# Mutating a helical minibinder against a HIT family protein

The starting design is an 86-residue helical minibinder, and its target is a HIT family protein from an Erysipelotrichia bacterium. Every structure and binding outcome here comes from prediction, and nothing has been measured.

Target sequence: MCVFCSIIKGDIPTNLVYEDDVVIAILDISQATKGHTLVIPKKHYVNIYDVEEETLKHMIAVCKKMAILLTDRLNADGCNIVSNNNEAAGQAVGHIHFHVIPRYVGDDYYIRGQVHDYDLKEILAKITK

Starting binder: GEEEDREELERYMETMSELEQDLIEDIRKKKNKPLAIRILDERSNLLINLVKRRIDKYSEENQKELKEFLKDMEEAFEEVREELEQ

Predicted complex (target, then binder):
């Protein structure tokens, strides 16, 4: 049993933004920014590696709908769409979900990676062969 | 009413207890202890905050019971955390 399956069953109340036959969109309780929303398929898949392609396509289409809705209604200046897949990427719940995170000039949401001097030719060779 | 509130509370606590037990079981299987602690903290905070946000839904008597459940849940997670730190 995962928390998102319990939410979809109605066992845990939530703040529903959108629903269709395939997905729900709910407010993330952390609100990393105002309007931070999760798009979650009703069927249980673990992450991007096991989700059916048609479900995945639908999820991203709903992410677009949410990004537009949130921008219009909350006057956002931008939006991040984030998928965390596996523990190393910060996936804490083993039920696939996309974050739709409205952004505002001057907000405190932070994503930053370090710059490295990796050999791009070596990396490309491993990926393409 | 109060009786319906009570029944809903009991079902809610049962659901949260199952989620708590599943989380603890999953965490105890992990070999990488620092990663297990991070995942425990993230997932336990989700469950704790879901419970905290639910408390105001209920009557004062039922709030007291859910608050006690929350304390027990927090204590259970802390015990697992201490276990991982050994």

Two binder helices lie against a site made mostly of loops. On helix 1, Y12, T15 and M16 gather around target I12, while L19 covers target M1, C2 and V3. Loop residue K30 forms a salt bridge with target E87. Helix 2 runs past target E87, A92, I29 and P13. Each mutant is built on the best design so far, called the baseline, and compared with it.

1. Q: Binder T15 rests on target I12, K30 pairs with target E87, and L46 lies against target I29. Is T15V/K30V/L46A predicted to bind worse than the baseline?

A: Yes, worse. No reliable pose emerges. Valine cannot form a salt bridge and alanine offers less greasy surface than leucine, so either loss could contribute.

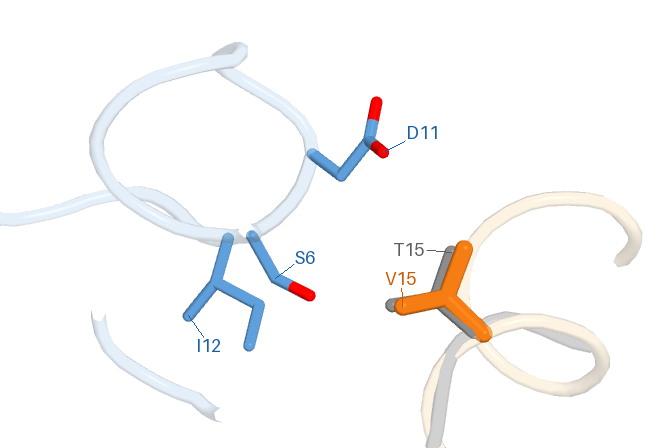
T15V, overlaid on the earlier design's pose near target S6, D11 and I12, with the old side chain gray, the new one orange and target residues blue. The close-ups each come from a single predicted structure, whose polar contacts are dashed; the description keeps to bonds found in a majority of the models.

2. Q: Binder R43 hydrogen-bonds to the backbone of target A92, and R54 leans on target P13. What affinity change is expected for R43E/R54Q?

A: A predicted increase, making this the baseline. E43 meets target V93 and Q54 keeps P13. Binder E42 picks up target A92 and L47 picks up target V3, while L46 leaves target I29. Shorter side chains may let helix 2 settle more comfortably.

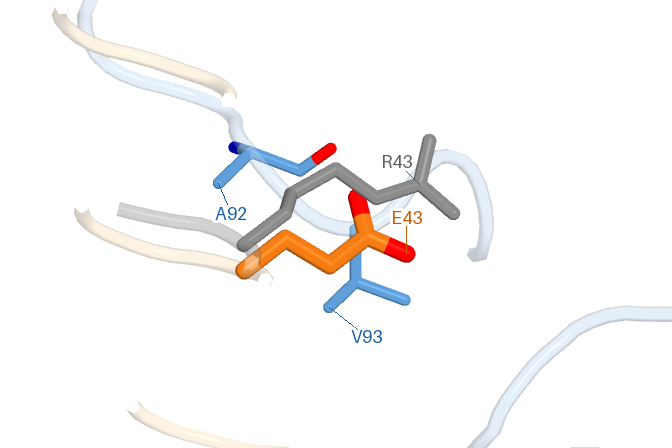
R43E beside target A92 and V93.

3. Q: Binder Y12 covers target I12 and P13, R38 hydrogen-bonds to the backbone of target E87, and R53 contacts target I29. Should I prioritize Y12E/R38D/R53I?

A: No, predicted binding falls. E12 only grazes target D11 and P13, D38 has no lasting partner, and I53 just brushes P13, though binder I39 gains target A92. Trading an aromatic ring for a negative charge near the acidic D11 is a plausible cost.

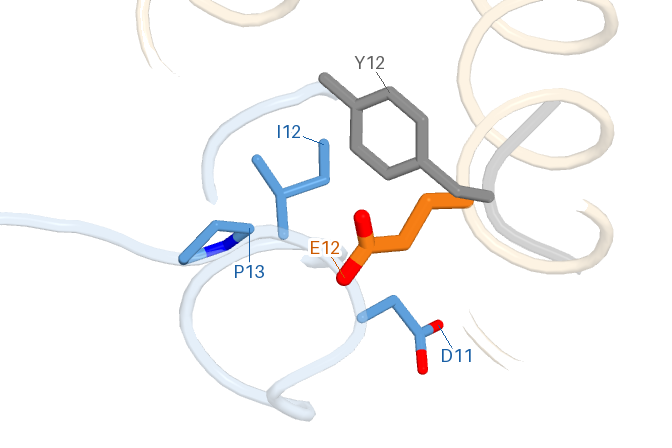
Y12E beside target D11, I12 and P13.

4. Q: Binder K30 and R38 both engage target E87, and N49 skims target I29. Is K30Y/R38I/N49H a gain or a loss?

A: Seemingly a large loss, with no dependable complex predicted. Both positive charges near E87 disappear, which may matter, but their effect cannot be separated from the histidine's.

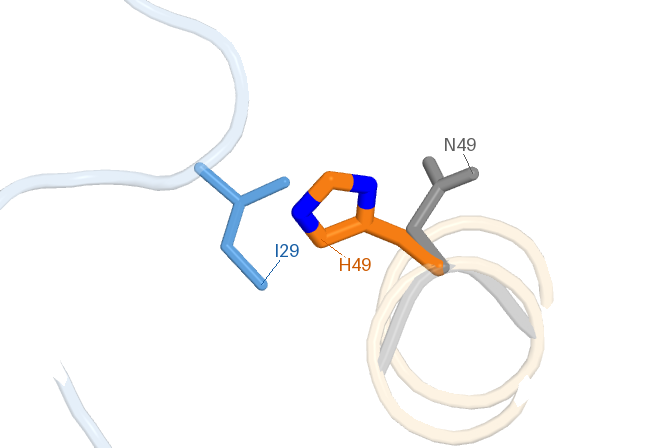
N49H near target I29, overlaid on the earlier design's pose.

5. Q: Binder L19 covers target M1, C2 and V3, L35 touches target E87, and L47 touches V3. Is L19M/L35Y/L47I expected to bind worse?

A: Yes, far worse, and its placement is uncertain. The replacements are all largely hydrophobic, which suggests that shape matters here as well as greasiness.

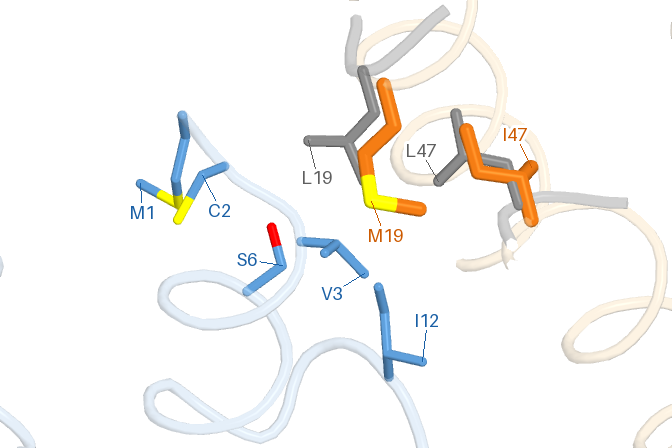
L19M and L47I near target M1, C2, V3, S6 and I12.

6. Q: Binder L19 sits on the target's first residues, L46 on target V3, and Q54 on target P13. How is affinity expected to change with L19G/L46V/Q54Y?

A: A large predicted decrease, again without a trustworthy pose. Glycine removes the side chain covering the target's N-terminus, and both glycine and valine favor helices less than leucine does. Packing and helix stability may suffer together.

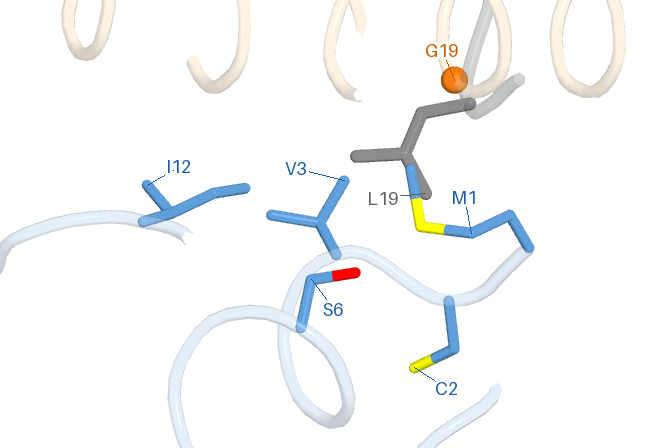
L19G near target M1, C2, V3, S6 and I12.

7. Q: Binder R38 bonds to the backbone of target E87, and E43 lies against target V93. Is R38N/E43V worth prioritizing?

A: Yes, modelled binding rises, and it becomes the baseline. N38 makes no steady contact, so the arginine's hydrogen bond appears dispensable. V43 settles on target A92, where a compact nonpolar group may fit better than a charged one.

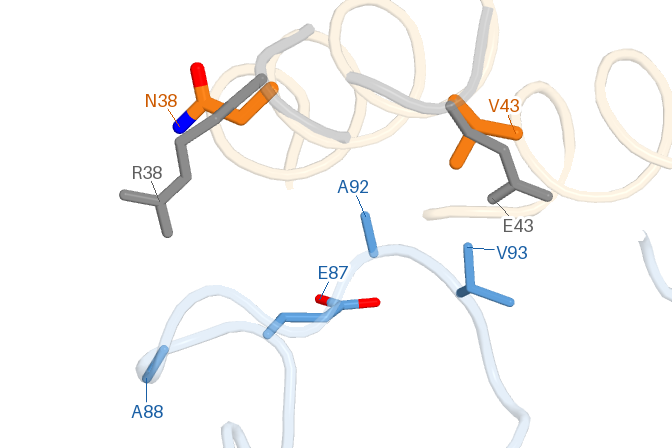
E43V and R38N near target E87, A88, A92 and V93.

8. Q: Binder Y12 touches target P13, T15 touches target I12, and I39 spans target E87 and A92. Would you call Y12F/T15N/I39L a gain or a loss?

A: A large loss in the prediction, which finds no convincing pose. Asparagine lacks threonine's methyl group for packing on I12, and leucine branches differently from isoleucine. Either could matter, but no mutation is isolated.

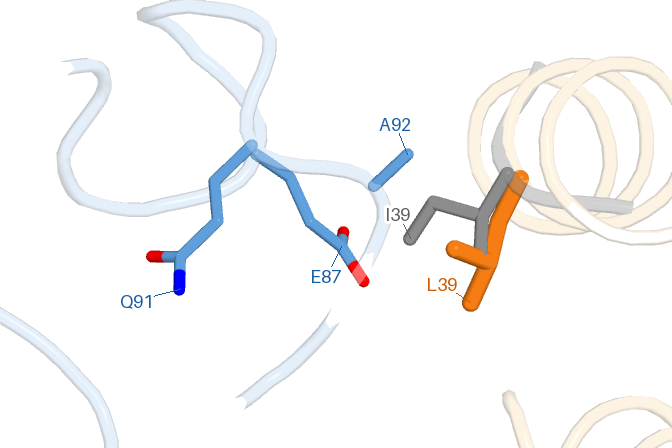
I39L near target E87, Q91 and A92.

9. Q: Binder L35 grazes target E87, N45 has no regular target contact, and R53 rests on target I29. Does L35I/N45D/R53A bind worse in the model?

A: No, it is predicted to bind better, and takes over as baseline. I35 sits more fully against E87, D45 stays clear of the target, and A53 only brushes I29. The closer fit at 35 may help, as may alanine's preference for helices.

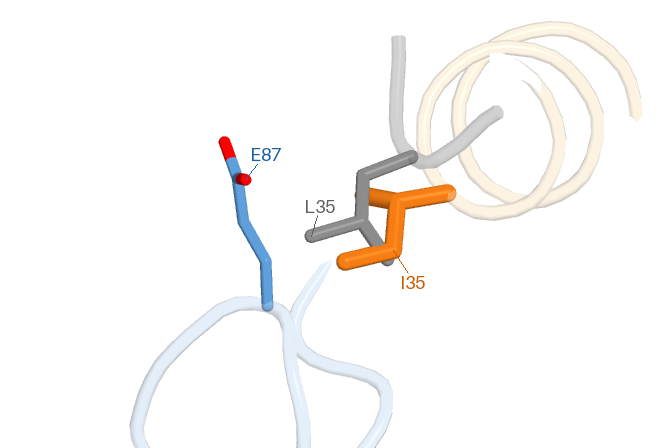
L35I beside target E87.

10. Q: Binder Y12 contacts target I12 and P13, while L50 bridges target I12 and I29. What should Y12H/L50Y do to affinity?

A: A decrease is predicted. H12 makes only glancing contact with target D11 and P13. Y50 keeps leucine's partners and adds target I7, yet the pair still loses. The smaller, more polar histidine may cover this patch poorly, or the tyrosine may crowd it.

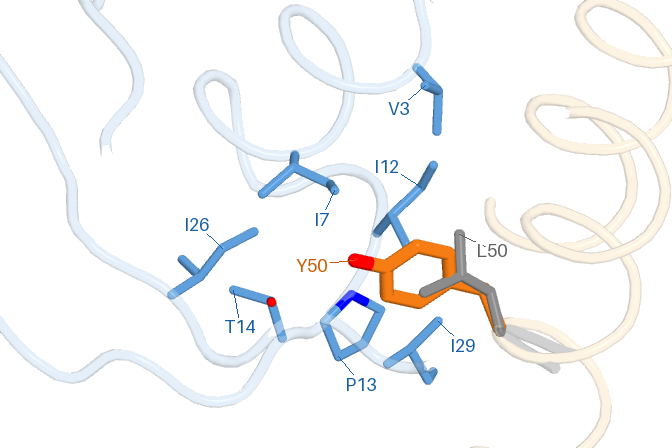
L50Y among target V3, I7, I12, P13, T14, I26 and I29.

11. Q: Binder D22 hydrogen-bonds to the backbone of target M1, L46 touches target V3, and Q54 touches target P13. Should I put D22Y/L46P/Q54L high on my list?

A: No, predicted binding falls sharply. Y22 rests on M1 without the hydrogen bond, P46 shifts to target I29, and L54 keeps P13. Binder R11 gains a salt bridge to target D11, which Y12 and T15 also touch. Those additions probably cannot offset a proline in the middle of helix 2 and the lost bond.

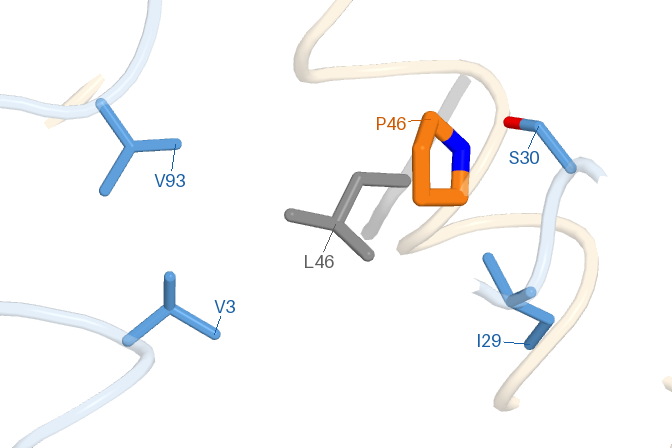
L46P near target V3, I29, S30 and V93.

12. Q: Binder E42 lies on target A92, and L46 on target V3. Is E42R/L46M a gain or a loss, in your view?

A: Seemingly a wash in predicted binding, so the baseline stays. R42 keeps A92 and hydrogen-bonds to the backbone of target G90, while M46 reaches target V3, F4 and I29. The contacts do not explain why nothing is gained.

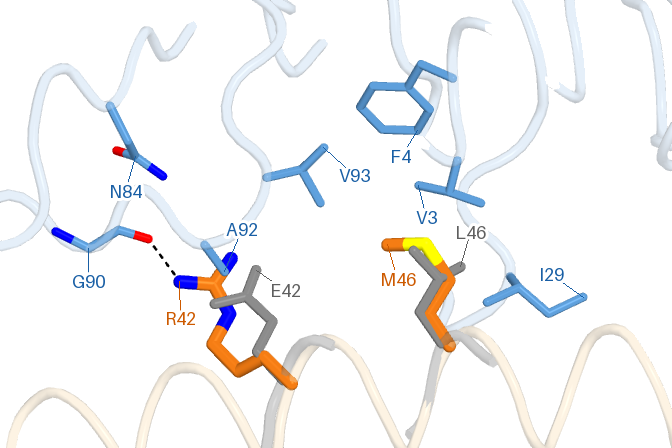
L46M and E42R near target V3, F4, I29, N84, G90, A92 and V93.

13. Q: Binder D5 has no stable target contact, Y12 covers target I12 and P13, and L46 touches target V3. Is D5E/Y12F/L46M predicted to be the weaker binder?

A: No, it comes out stronger and is the new baseline. E5 stays off the target, F12 rests on P13, and M46 spans V3 and target I29. Flexible methionine may suit that gap, though it brought no net gain alongside E42R, so the credit stays shared. Y12F was evidently not enough on its own to rule out a pose in mutant 8.

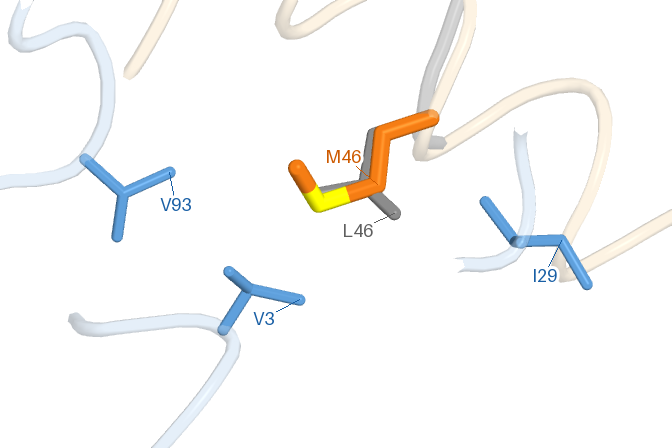
L46M near target V3, I29 and V93.

14. Q: Binder K57 just reaches target P13, and E85 on helix 3 has no steady partner on the target. What affinity change is expected for K57S/E85K?

A: None to speak of, and the baseline holds. Neither new residue keeps a target contact, consistent with both lying outside the main interface.

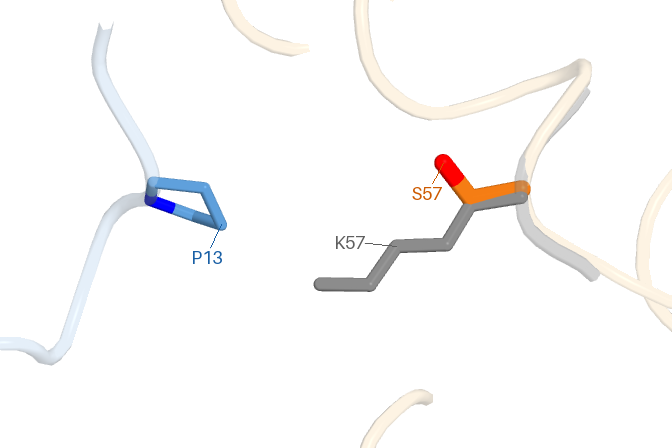
K57S near target P13.

15. Q: Binder N49 touches target I29, while I37 and E85 make no lasting target contact. Should I favor I37Q/N49L/E85K?

A: No particular reason, since predicted binding is about unchanged and the baseline remains. L49 touches I29 and target S30, while Q37 and K85 stay off the target. Position 49 may be too near the rim for extra hydrophobic surface to pay.

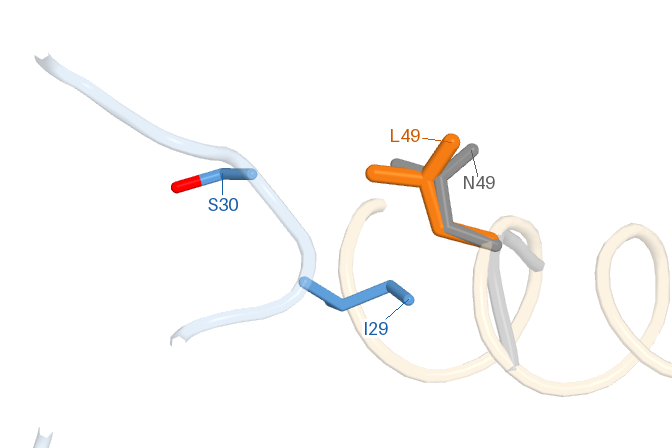
N49L beside target I29 and S30.

16. Q: Binder F12 and Q54 both contact target P13, and I39 lies across target E87 and A92. Is F12S/I39R/Q54W a gain or a loss?

A: Seemingly a large loss in modelled binding. S12 and R39 hydrogen-bond to the backbones of target D11 and A92, respectively. W54 covers target I12 and P13, and binder R11 forms a salt bridge with D11. However, binder M16 loses I12 and L50 loses target I29. The new polar bonds appear to be a poor trade for that hydrophobic packing.

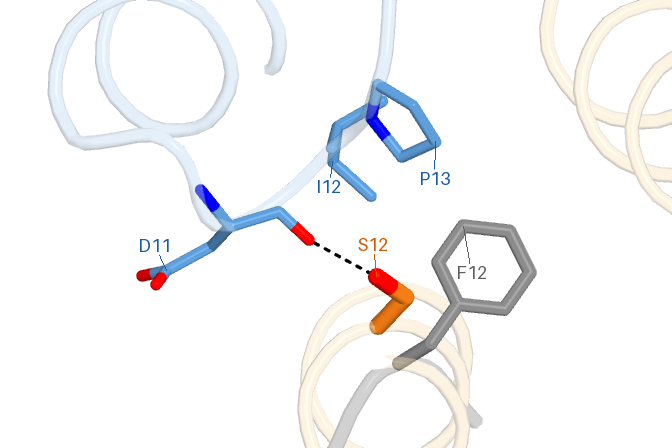
F12S near target D11, I12 and P13.

The best design overall is mutant 13, which carries D5E/Y12F/L35I/R38N/R43V/N45D/L46M/R53A/R54Q relative to the start. It is predicted to bind far better than the starting design, with a confidently modelled interface.

Final binder: GEEEEREELERFMETMSELEQDLIEDIRKKKNKPIAINILDEVSDMLINLVKAQIDKYSEENQKELKEFLKDMEEAFEEVREELEQ

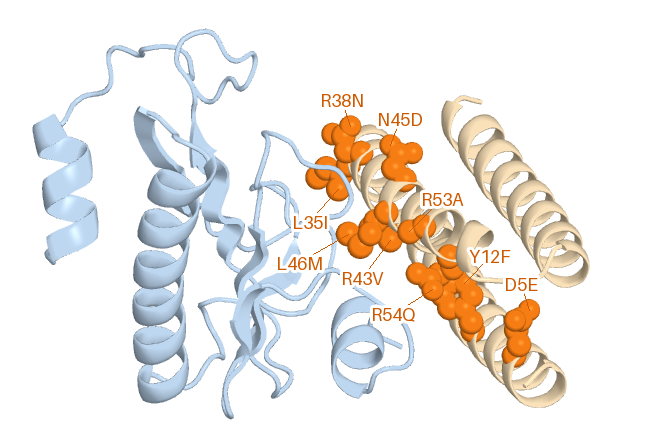
The final complex, with the target pale blue, the binder pale orange and side chains that differ from the start as orange spheres.

So what does this target want? The predictions favor a well-fitted, mostly nonpolar cover over its N-terminal residues and I12, P13 and I29. On the binder, that means an aromatic F or Y at 12, T15 and M16 against target I12, L19 over target M1 to V3, and M46 and L50 reaching target I29. Around target E87 and A92, they favor compact branched side chains: I35, I39 and V43. The polar anchors worth keeping are K30, paired with target E87, and D22, bonded to the backbone of target M1. Modest side chains can replace the arginines at 38, 43, 53 and 54.

The predictions disfavor mutants with glycine or proline in the contact helices, small or charged residues at 12, bulky hydrophobic residues at 54, or changes to L19, K30 or I39. These mutations always came in groups, so each is a suspect whose individual cost is unknown. Added contacts alone are a poor guide, especially when they displace the hydrophobic packing at the center of the site.